Target, a putative endonuclease from Ignavibacteria: MKEYYVYILQSMNNDKTYVGQTENLERRLKEHNSGKTSYTAKYVPWKIVYFEKYSTREESLKREKYLKSSAGRRFIKVLLNTNCPGSSVDRAAVS

Starting design, an 88-residue minibinder: GPPKEAYFEFKGVRVFIKRDPKRPNRVLNFGFRERPDPDVDMDEVNRVLIEAARMVLRGASAEKIAERLSKTLGRPVEELVEIFKKLQ

Backbone model:
């Protein structure tokens, strides 16, 4: 069964984010981190912070378009805010 | 209900998998913004994250995920089962 992914990356060196679509998440992320794409090469290394799986390419492309819109930017801000711990307790436990 | 969360450390990087039970096709995955040790291979960290999250999205049991990742993470299966059960 073919799997299609919509993903969000965040730069480890700054707060830049990138939205993309791919059929091969591992290969695409490796491409971004290898510096082969001009925009994302500026902000390597990237970490994956979110992805969604879809059964059809059409669905994944529609979702990618949404996430690149102004409404999508607001969704991403909310997503990253709620997933960025506001408390230091959990982070202290990680180290 | 609220999103389900699991986390573990791999090569000095705190990894989260967060899943919304209302949207089973979605997986949330975070690292912290802190810089890991410069020697850490982030391609390897990302690969492990993607593998774990993809198994979650495909409906793999916590036991199956733990068995698959035990050697890679260098942790006992039973410890990992408790971690990945949090996503069920």
């Amino acid at each position: 069964m073919k799997e299609y992914y919509v993903y969000i990356l965040q730069s480890m060196n700054n707060d830049k984010t990138y939205v993309g679509q791919t059929e091969n998440l591992e290969r695409r992320l490796k491409e971004h981190n290898s510096g082969k794409t001009s925009y994302t090469a500026k902000y390597v290394p990237w970490k994956i912070v979110y992805f969604e799986k879809y059964s059809t390419r059409e669905e994944s492309l529609k979702r990618e378009k949404y996430l690149k819109s102004s409404a999508g930017r607001r969704f991403i801000k909310v997503l990253l805010n709620t997933n960025c711990p506001g408390s230091s307790v959990d982070r202290a436990a990680v180290s | 209900g609220p999103p389900k969360e699991a986390y573990f450390e791999f090569k000095g990087v705190r990894v989260f998998i967060k899943r919304d039970p209302k949207r089973p096709n979605r997986v949330l995955n975070f690292g912290f913004r802190e810089r890991p040790d410069p020697d850490v291979d982030m391609d390897e960290v990302n690969r492990v994250l993607i593998e774990a999250a993809r198994m979650v999205l495909r409906g793999a049991s916590a036991e199956k995920i733990a068995e698959r990742l035990s050697k890679t993470l260098g942790r006992p299966v039973e410890e990992l089962v408790e971690i990945f059960k949090k996503l069920q």

The site centres on a target strand running from Trp46 to Tyr54. The binder's third strand lies alongside it, while its first helix covers target Leu25, Glu26, Leu29 and Phe51. All structures and outcomes here come from computation, not experiment. Changes always refer to binder residues.

Q: Can a variant with p.Arg14Asn, p.Leu28Asp and p.Phe32Ile out-bind the starting design in the prediction? Arg14, in the second strand, has no steady target contact. Leu28, in the third, packs on target Tyr50, and the backbone of loop residue Phe32 hydrogen-bonds to target Lys47.

A: No, it roughly ties, and the start remains the running best. Asn14 stays clear, Asp28 only grazes target Tyr50, and Ile32 keeps the backbone bond while adding packing on target Lys47. Losses and gains may cancel.

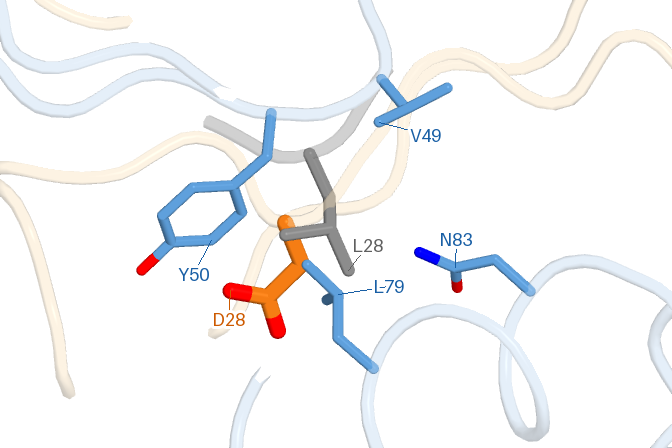
Close-up of p.Leu28Asp near target Val49, Tyr50, Leu79 and Asn83, with the old side chain gray, the new one orange and target residues blue. These views use one predicted model apiece and draw its polar contacts as dashes; only those that persist from model to model count as bonds in the text.

Q: Would p.Asn29Ile be predicted to mature affinity? Asn29, in the third strand, only brushes target Val49 and Tyr50.

A: Yes, by a large margin, and it becomes the running best. Ile29 packs on target Val49 and Phe51 and forms a backbone hydrogen bond with Val49. Its branched, nonpolar side chain favors strand geometry, which probably helps the two strands pair.

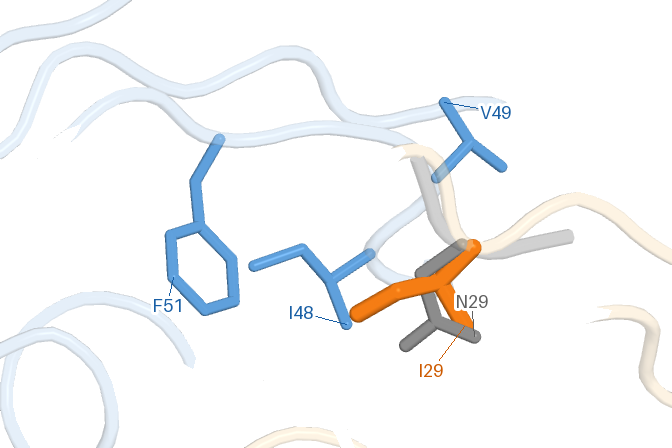
Close-up of p.Asn29Ile with target Ile48, Val49 and Phe51.

Q: Would p.Leu28Arg, p.Gly31Tyr and p.Arg54Met make modelled binding worse or better? Leu28 now packs on target Tyr50, Leu79 and Asn83, and strand residue Gly31 hardly reaches target Lys47. Helix residue Arg54 hydrogen-bonds to target Tyr5 and salt-bridges target Glu26.

A: Better, and all three are carried forward. The pose shifts. Arg28 still packs on target Tyr50 and Leu79 and hydrogen-bonds to Thr82. Tyr31 covers target Lys47, Ile48 and Val49, bonding to the Ile48 backbone. Met54 trades polar contacts for packing on target Tyr5, Leu25 and Phe51. Broader packing is a plausible reason, though the credit cannot be divided here.

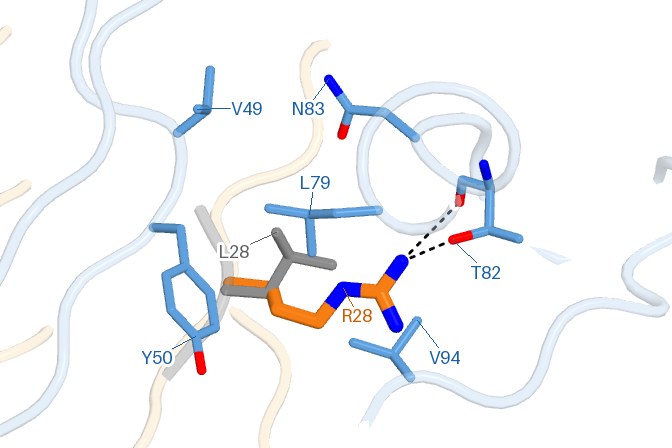
Close-up of p.Leu28Arg with target Tyr50, Leu79, Thr82 and Asn83.

Q: True or false: p.Arg28Lys with p.Ile29Glu strengthens predicted binding. Arg28 touches target Tyr50, Leu79 and Thr82, while Ile29 packs on target Ile48 and Val49 and pairs with the Val49 backbone.

A: False; predicted binding gets far weaker. The pose moves, both new residues merely skim target Tyr50, and binder Tyr31 loses target Ile48. A charge at nonpolar position 29 may disrupt strand pairing, though Lys28 could contribute.

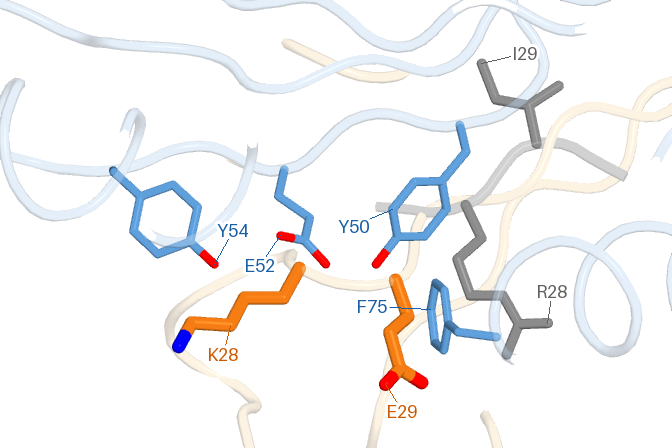
Close-up of p.Arg28Lys and p.Ile29Glu near target Tyr50, Glu52, Tyr54 and Phe75, with the old binder laid onto the new pose.

Q: Is a variant with p.Asn25Ser, p.Arg26Pro and p.Met42Ala predicted to strengthen or weaken binding? Loop residue Asn25 bonds to the backbone of target Lys53. Strand residue Arg26 packs on target Tyr50 and salt-bridges Glu52, and helix residue Met42 rests on target Met12, Pro45 and Lys47.

A: Predicted to weaken it greatly. Ser25 and Pro26 make no steady contact, and Ala42 loses target Lys47. The pose shifts, and binder Val27 and Ile29 lose their backbone bonds to the target. Proline, which fits strands poorly, is a likely but unconfirmed cause.

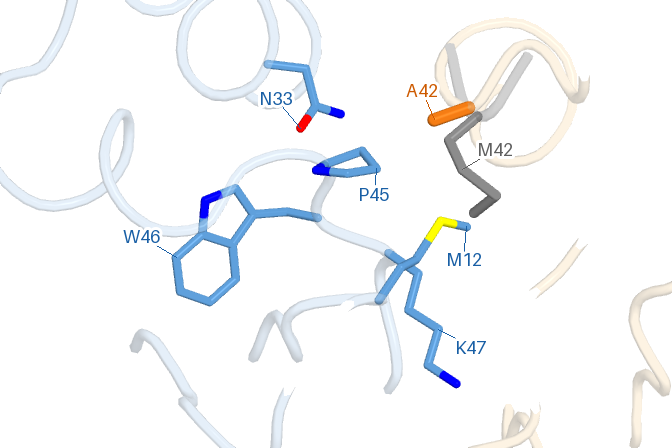
Close-up of p.Met42Ala with target Met12, Pro45 and Lys47.

Q: Could p.Pro36Ala weaken the modelled interaction? Pro36, in a loop, packs on target Met12.

A: Unlikely; it should stay similar, and the running best stands. Ala36 gives up that contact, which suggests it contributes little.

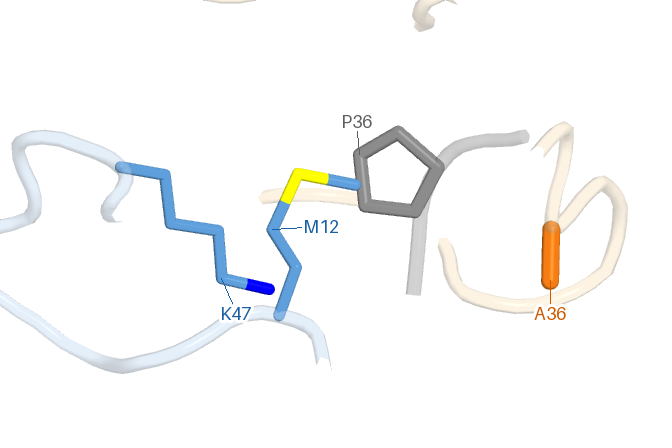
Close-up of p.Pro36Ala with target Met12 and Lys47.

Q: Can p.Tyr31Gln with p.Met42Trp out-bind the running best in the model? Tyr31 spans target Lys47 to Val49, and Met42 touches target Met12, Pro45 and Lys47.

A: No, it falls short. Gln31 still bonds to the target Ile48 backbone, but packs only on Lys47. Trp42 touches only target Met12 despite its size. Lost packing at either position could explain the decline.

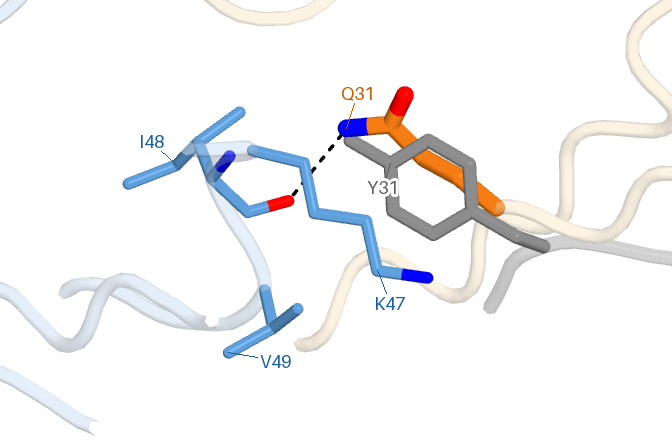
Close-up of p.Tyr31Gln with target Lys47, Ile48 and Val49.

Q: Would p.Tyr31Val with p.Ile50Tyr be expected to mature affinity? Tyr31 lies over the target strand, and helix residue Ile50 packs on target Leu25.

A: No, predicted affinity erodes sharply, and no reliable binding arrangement emerges. Valine may cover too little of the strand, or tyrosine may crowd the helix interface, but there are no dependable contacts to check.

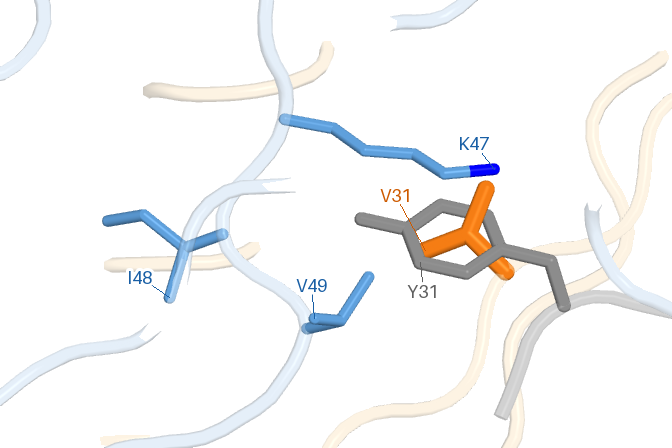
Close-up of p.Tyr31Val with target Lys47, Ile48 and Val49.

Q: Would p.Arg28Ile make predicted binding worse or better? Arg28 packs on target Tyr50 and Leu79 and hydrogen-bonds to Thr82.

A: Worse. Ile28 packs on target Tyr50, Leu79 and Asn83 but cannot make the side-chain hydrogen bond. Binder Ile29 also loses target Ile48, and Tyr31 loses its bond there. Arginine's long stem and polar tip seem to suit this spot better than packing alone.

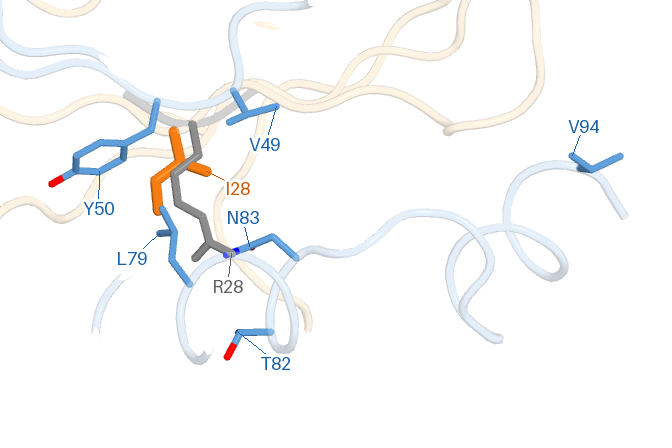
Close-up of p.Arg28Ile with target Tyr50, Leu79, Thr82 and Asn83.

Q: True or false: p.Pro21Glu, p.Tyr31Phe and p.Asn46Val together strengthen modelled binding. Loop residue Pro21 has no steady target contact, and Tyr31 packs on the target strand and bonds to Ile48. Helix residue Asn46 packs on target Leu29 and bonds to the backbone of target Trp46 and Ile48.

A: False; modelled binding is much weaker, with no trustworthy pose. Phe31 and Val46 both lack the polar groups of the residues they replace, which may leave the target backbone without partners. No single change is isolated.

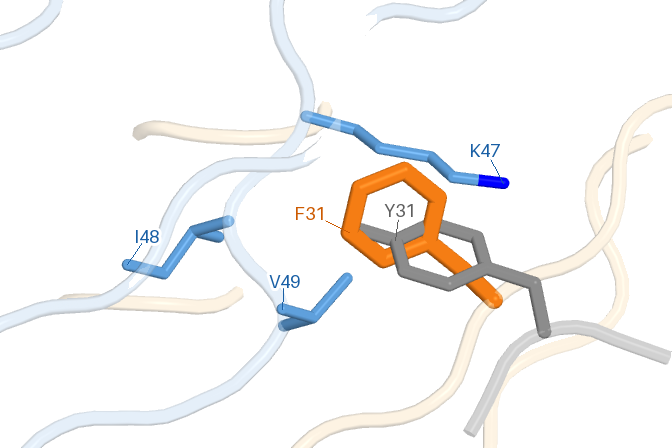
Close-up of p.Tyr31Phe with target Lys47, Ile48 and Val49, the variant laid onto the earlier design's pose.

Q: Is p.Arg33Tyr predicted to strengthen or weaken binding? Arg33, in a loop, currently makes no steady target contact.

A: Predicted to weaken it. Tyr33 reaches target Met12, but binder Ile29, Phe30 and Tyr31 lose packing on target Ile48, Thr82 and Val49, respectively. The new peripheral contact may unsettle the strand.

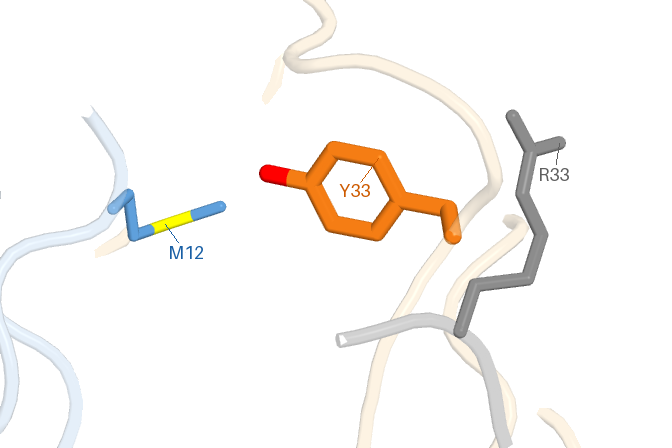
Close-up of p.Arg33Tyr with target Met12.

Q: Could p.Ala53Asn weaken the predicted interaction? Helix residue Ala53 packs on target Phe51.

A: Yes, it likely weakens it a great deal. Asn53 still touches target Phe51, while binder Tyr31 loses packing on target Ile48. The contacts hardly explain so large a drop, though burying an amide against an aromatic ring may be costly.

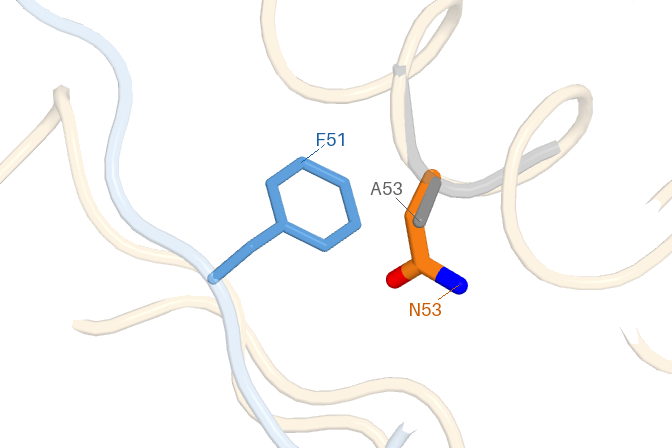
Close-up of p.Ala53Asn with target Phe51.

Q: Can the p.Asp43Leu variant out-bind the running best in the prediction? Helix residue Asp43 only grazes target Lys30 and Asn33.

A: No, it falls far short, and the model finds no convincing pose. Such light contacts do not account for this. The negative charge may complement target Lys30 or stabilize the start of the binder's helix.

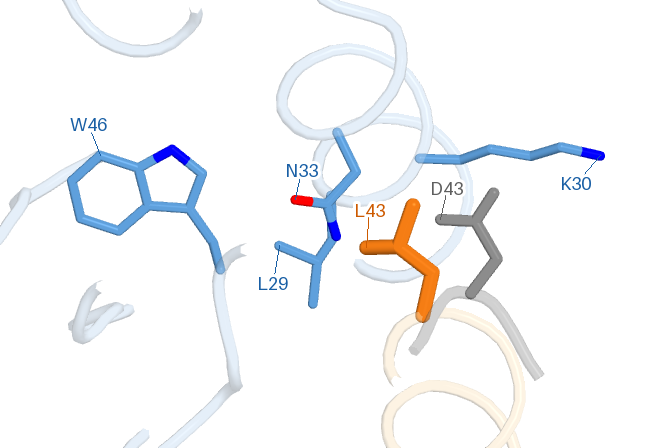
Close-up of p.Asp43Leu with target Leu29, Lys30, Asn33 and Trp46, the variant laid onto the earlier design's pose.

Q: Would p.Arg28Trp with p.Asn46Val be predicted to mature affinity? Arg28 engages target Tyr50, Leu79 and Thr82, and Asn46 touches target Leu29 and bonds to the target backbone at Trp46 and Ile48.

A: No, predicted affinity erodes severely, leaving no dependable pose. Both variants containing Val46 end this way, hinting that the amide matters, but tryptophan's bulk could also be responsible.

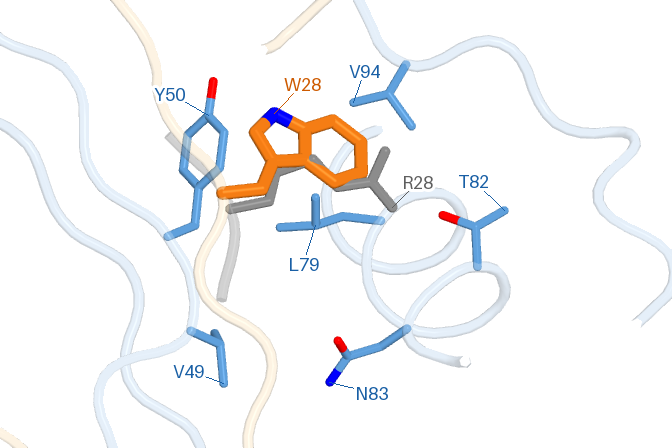
Close-up of p.Arg28Trp with target Tyr50, Leu79, Thr82 and Asn83, the variant laid onto the earlier design's pose.

Q: Would p.Phe30Lys with p.Glu34Asp make modelled binding worse or better? Strand residue Phe30 packs on target Thr82 and Asn83, and the backbone of loop residue Glu34 bonds to target Lys47.

A: Better, and the pair joins the running best. Lys30 packs on target Asn83 and hydrogen-bonds to the Thr82 backbone, while Asp34 keeps the bond to target Lys47. A flexible polar side chain may suit this edge, although the two changes are not separated.

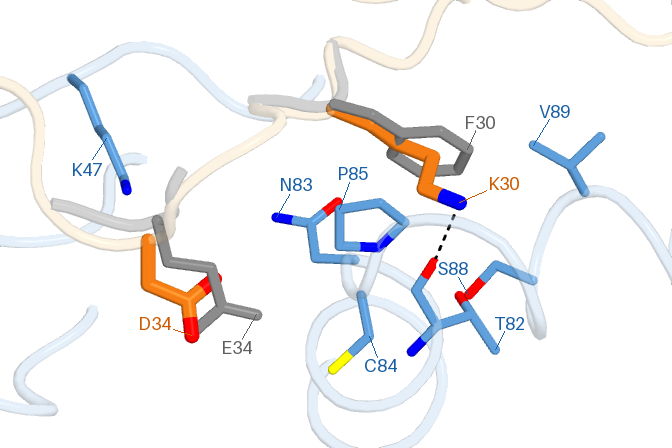
Close-up of p.Phe30Lys and p.Glu34Asp with target Lys47, Thr82, Asn83 and Pro85.

Q: True or false: p.Arg47Asn with p.Leu49Tyr strengthens predicted binding. In the helix, Arg47 packs on target Glu26 and Leu49 scarcely meets target Ile48.

A: True, predicted binding improves, and both are kept. Asn47 still packs on target Glu26, and Tyr49 has no steady target contact. The benefit may be indirect, through helix seating: binder Asn46, Ile50 and Leu57 gain packing on target Ile48, Glu26 and Lys53, respectively.

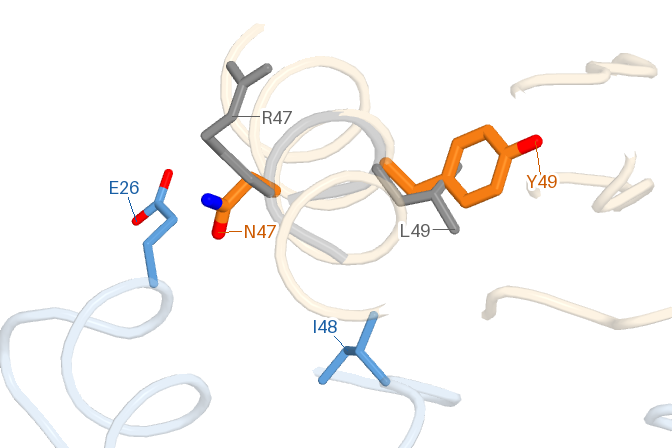
Close-up of p.Arg47Asn and p.Leu49Tyr with target Glu26 and Ile48.

Q: Is a variant with p.Lys30Ile, p.Arg33Asn and p.Asn47Arg predicted to strengthen or weaken binding? In the running best, Lys30 now packs on target Pro85, Arg33 on target Ser87 and Asn47 on target Glu26.

A: Neither; predicted binding stays about the same, so none is kept. Ile30 only brushes target Asn83, Asn33 loses contact, and Arg47 skims target Glu26. These contacts appear dispensable, which cautions against crediting Lys30 or Asn47 alone for the earlier gains.

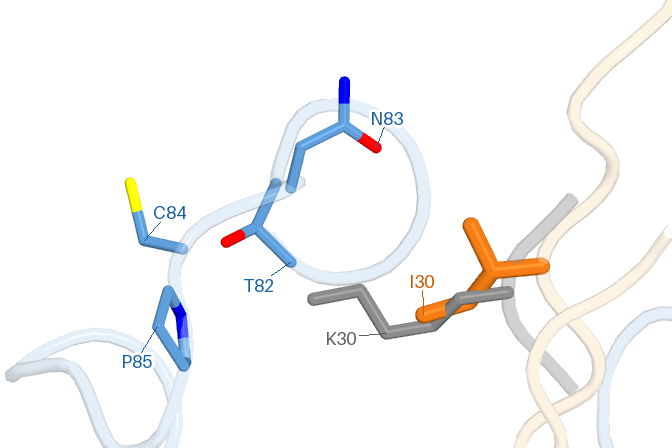
Close-up of p.Lys30Ile with target Thr82, Asn83, Cys84 and Pro85.

The best design overall carries p.Leu28Arg, p.Asn29Ile, p.Phe30Lys, p.Gly31Tyr, p.Glu34Asp, p.Arg47Asn, p.Leu49Tyr and p.Arg54Met. It is predicted to bind far better than the start, with a confidently modelled interface.

Its sequence: GPPKEAYFEFKGVRVFIKRDPKRPNRVRIKYFRDRPDPDVDMDEVNNVYIEAAMMVLRGASAEKIAERLSKTLGRPVEELVEIFKKLQ

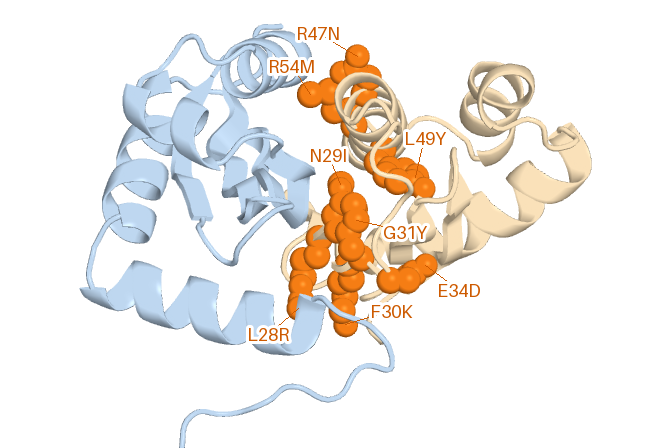
The whole final complex, with the target pale blue, the binder pale orange and side chains that differ from the start shown as orange spheres.

The predictions favor a binder that pairs with the target's strand, using the backbones of Asn25, Val27 and Ile29 against target Lys53, Phe51 and Val49. Nonpolar, branched Ile29 gives the clearest single gain. Around it, they favor Arg26 facing target Glu52, Arg28 combining packing with a bond to target Thr82, and Tyr31 covering target Lys47 to Val49.

On the binder's helix, they favor small Ala53 against target Phe51, nonpolar Ile50 and Met54 over target Leu25, polar Asn46 toward the target backbone, and Asp43 left in place. Binder positions 30, 36 and 47 look more tolerant. The predictions argue against isoleucine at 28, tyrosine at 33, leucine at 43 and asparagine at 53. Proline at 26, glutamate at 29, valine at 46 and replacements for Tyr31 also look risky, though each is seen only alongside other changes.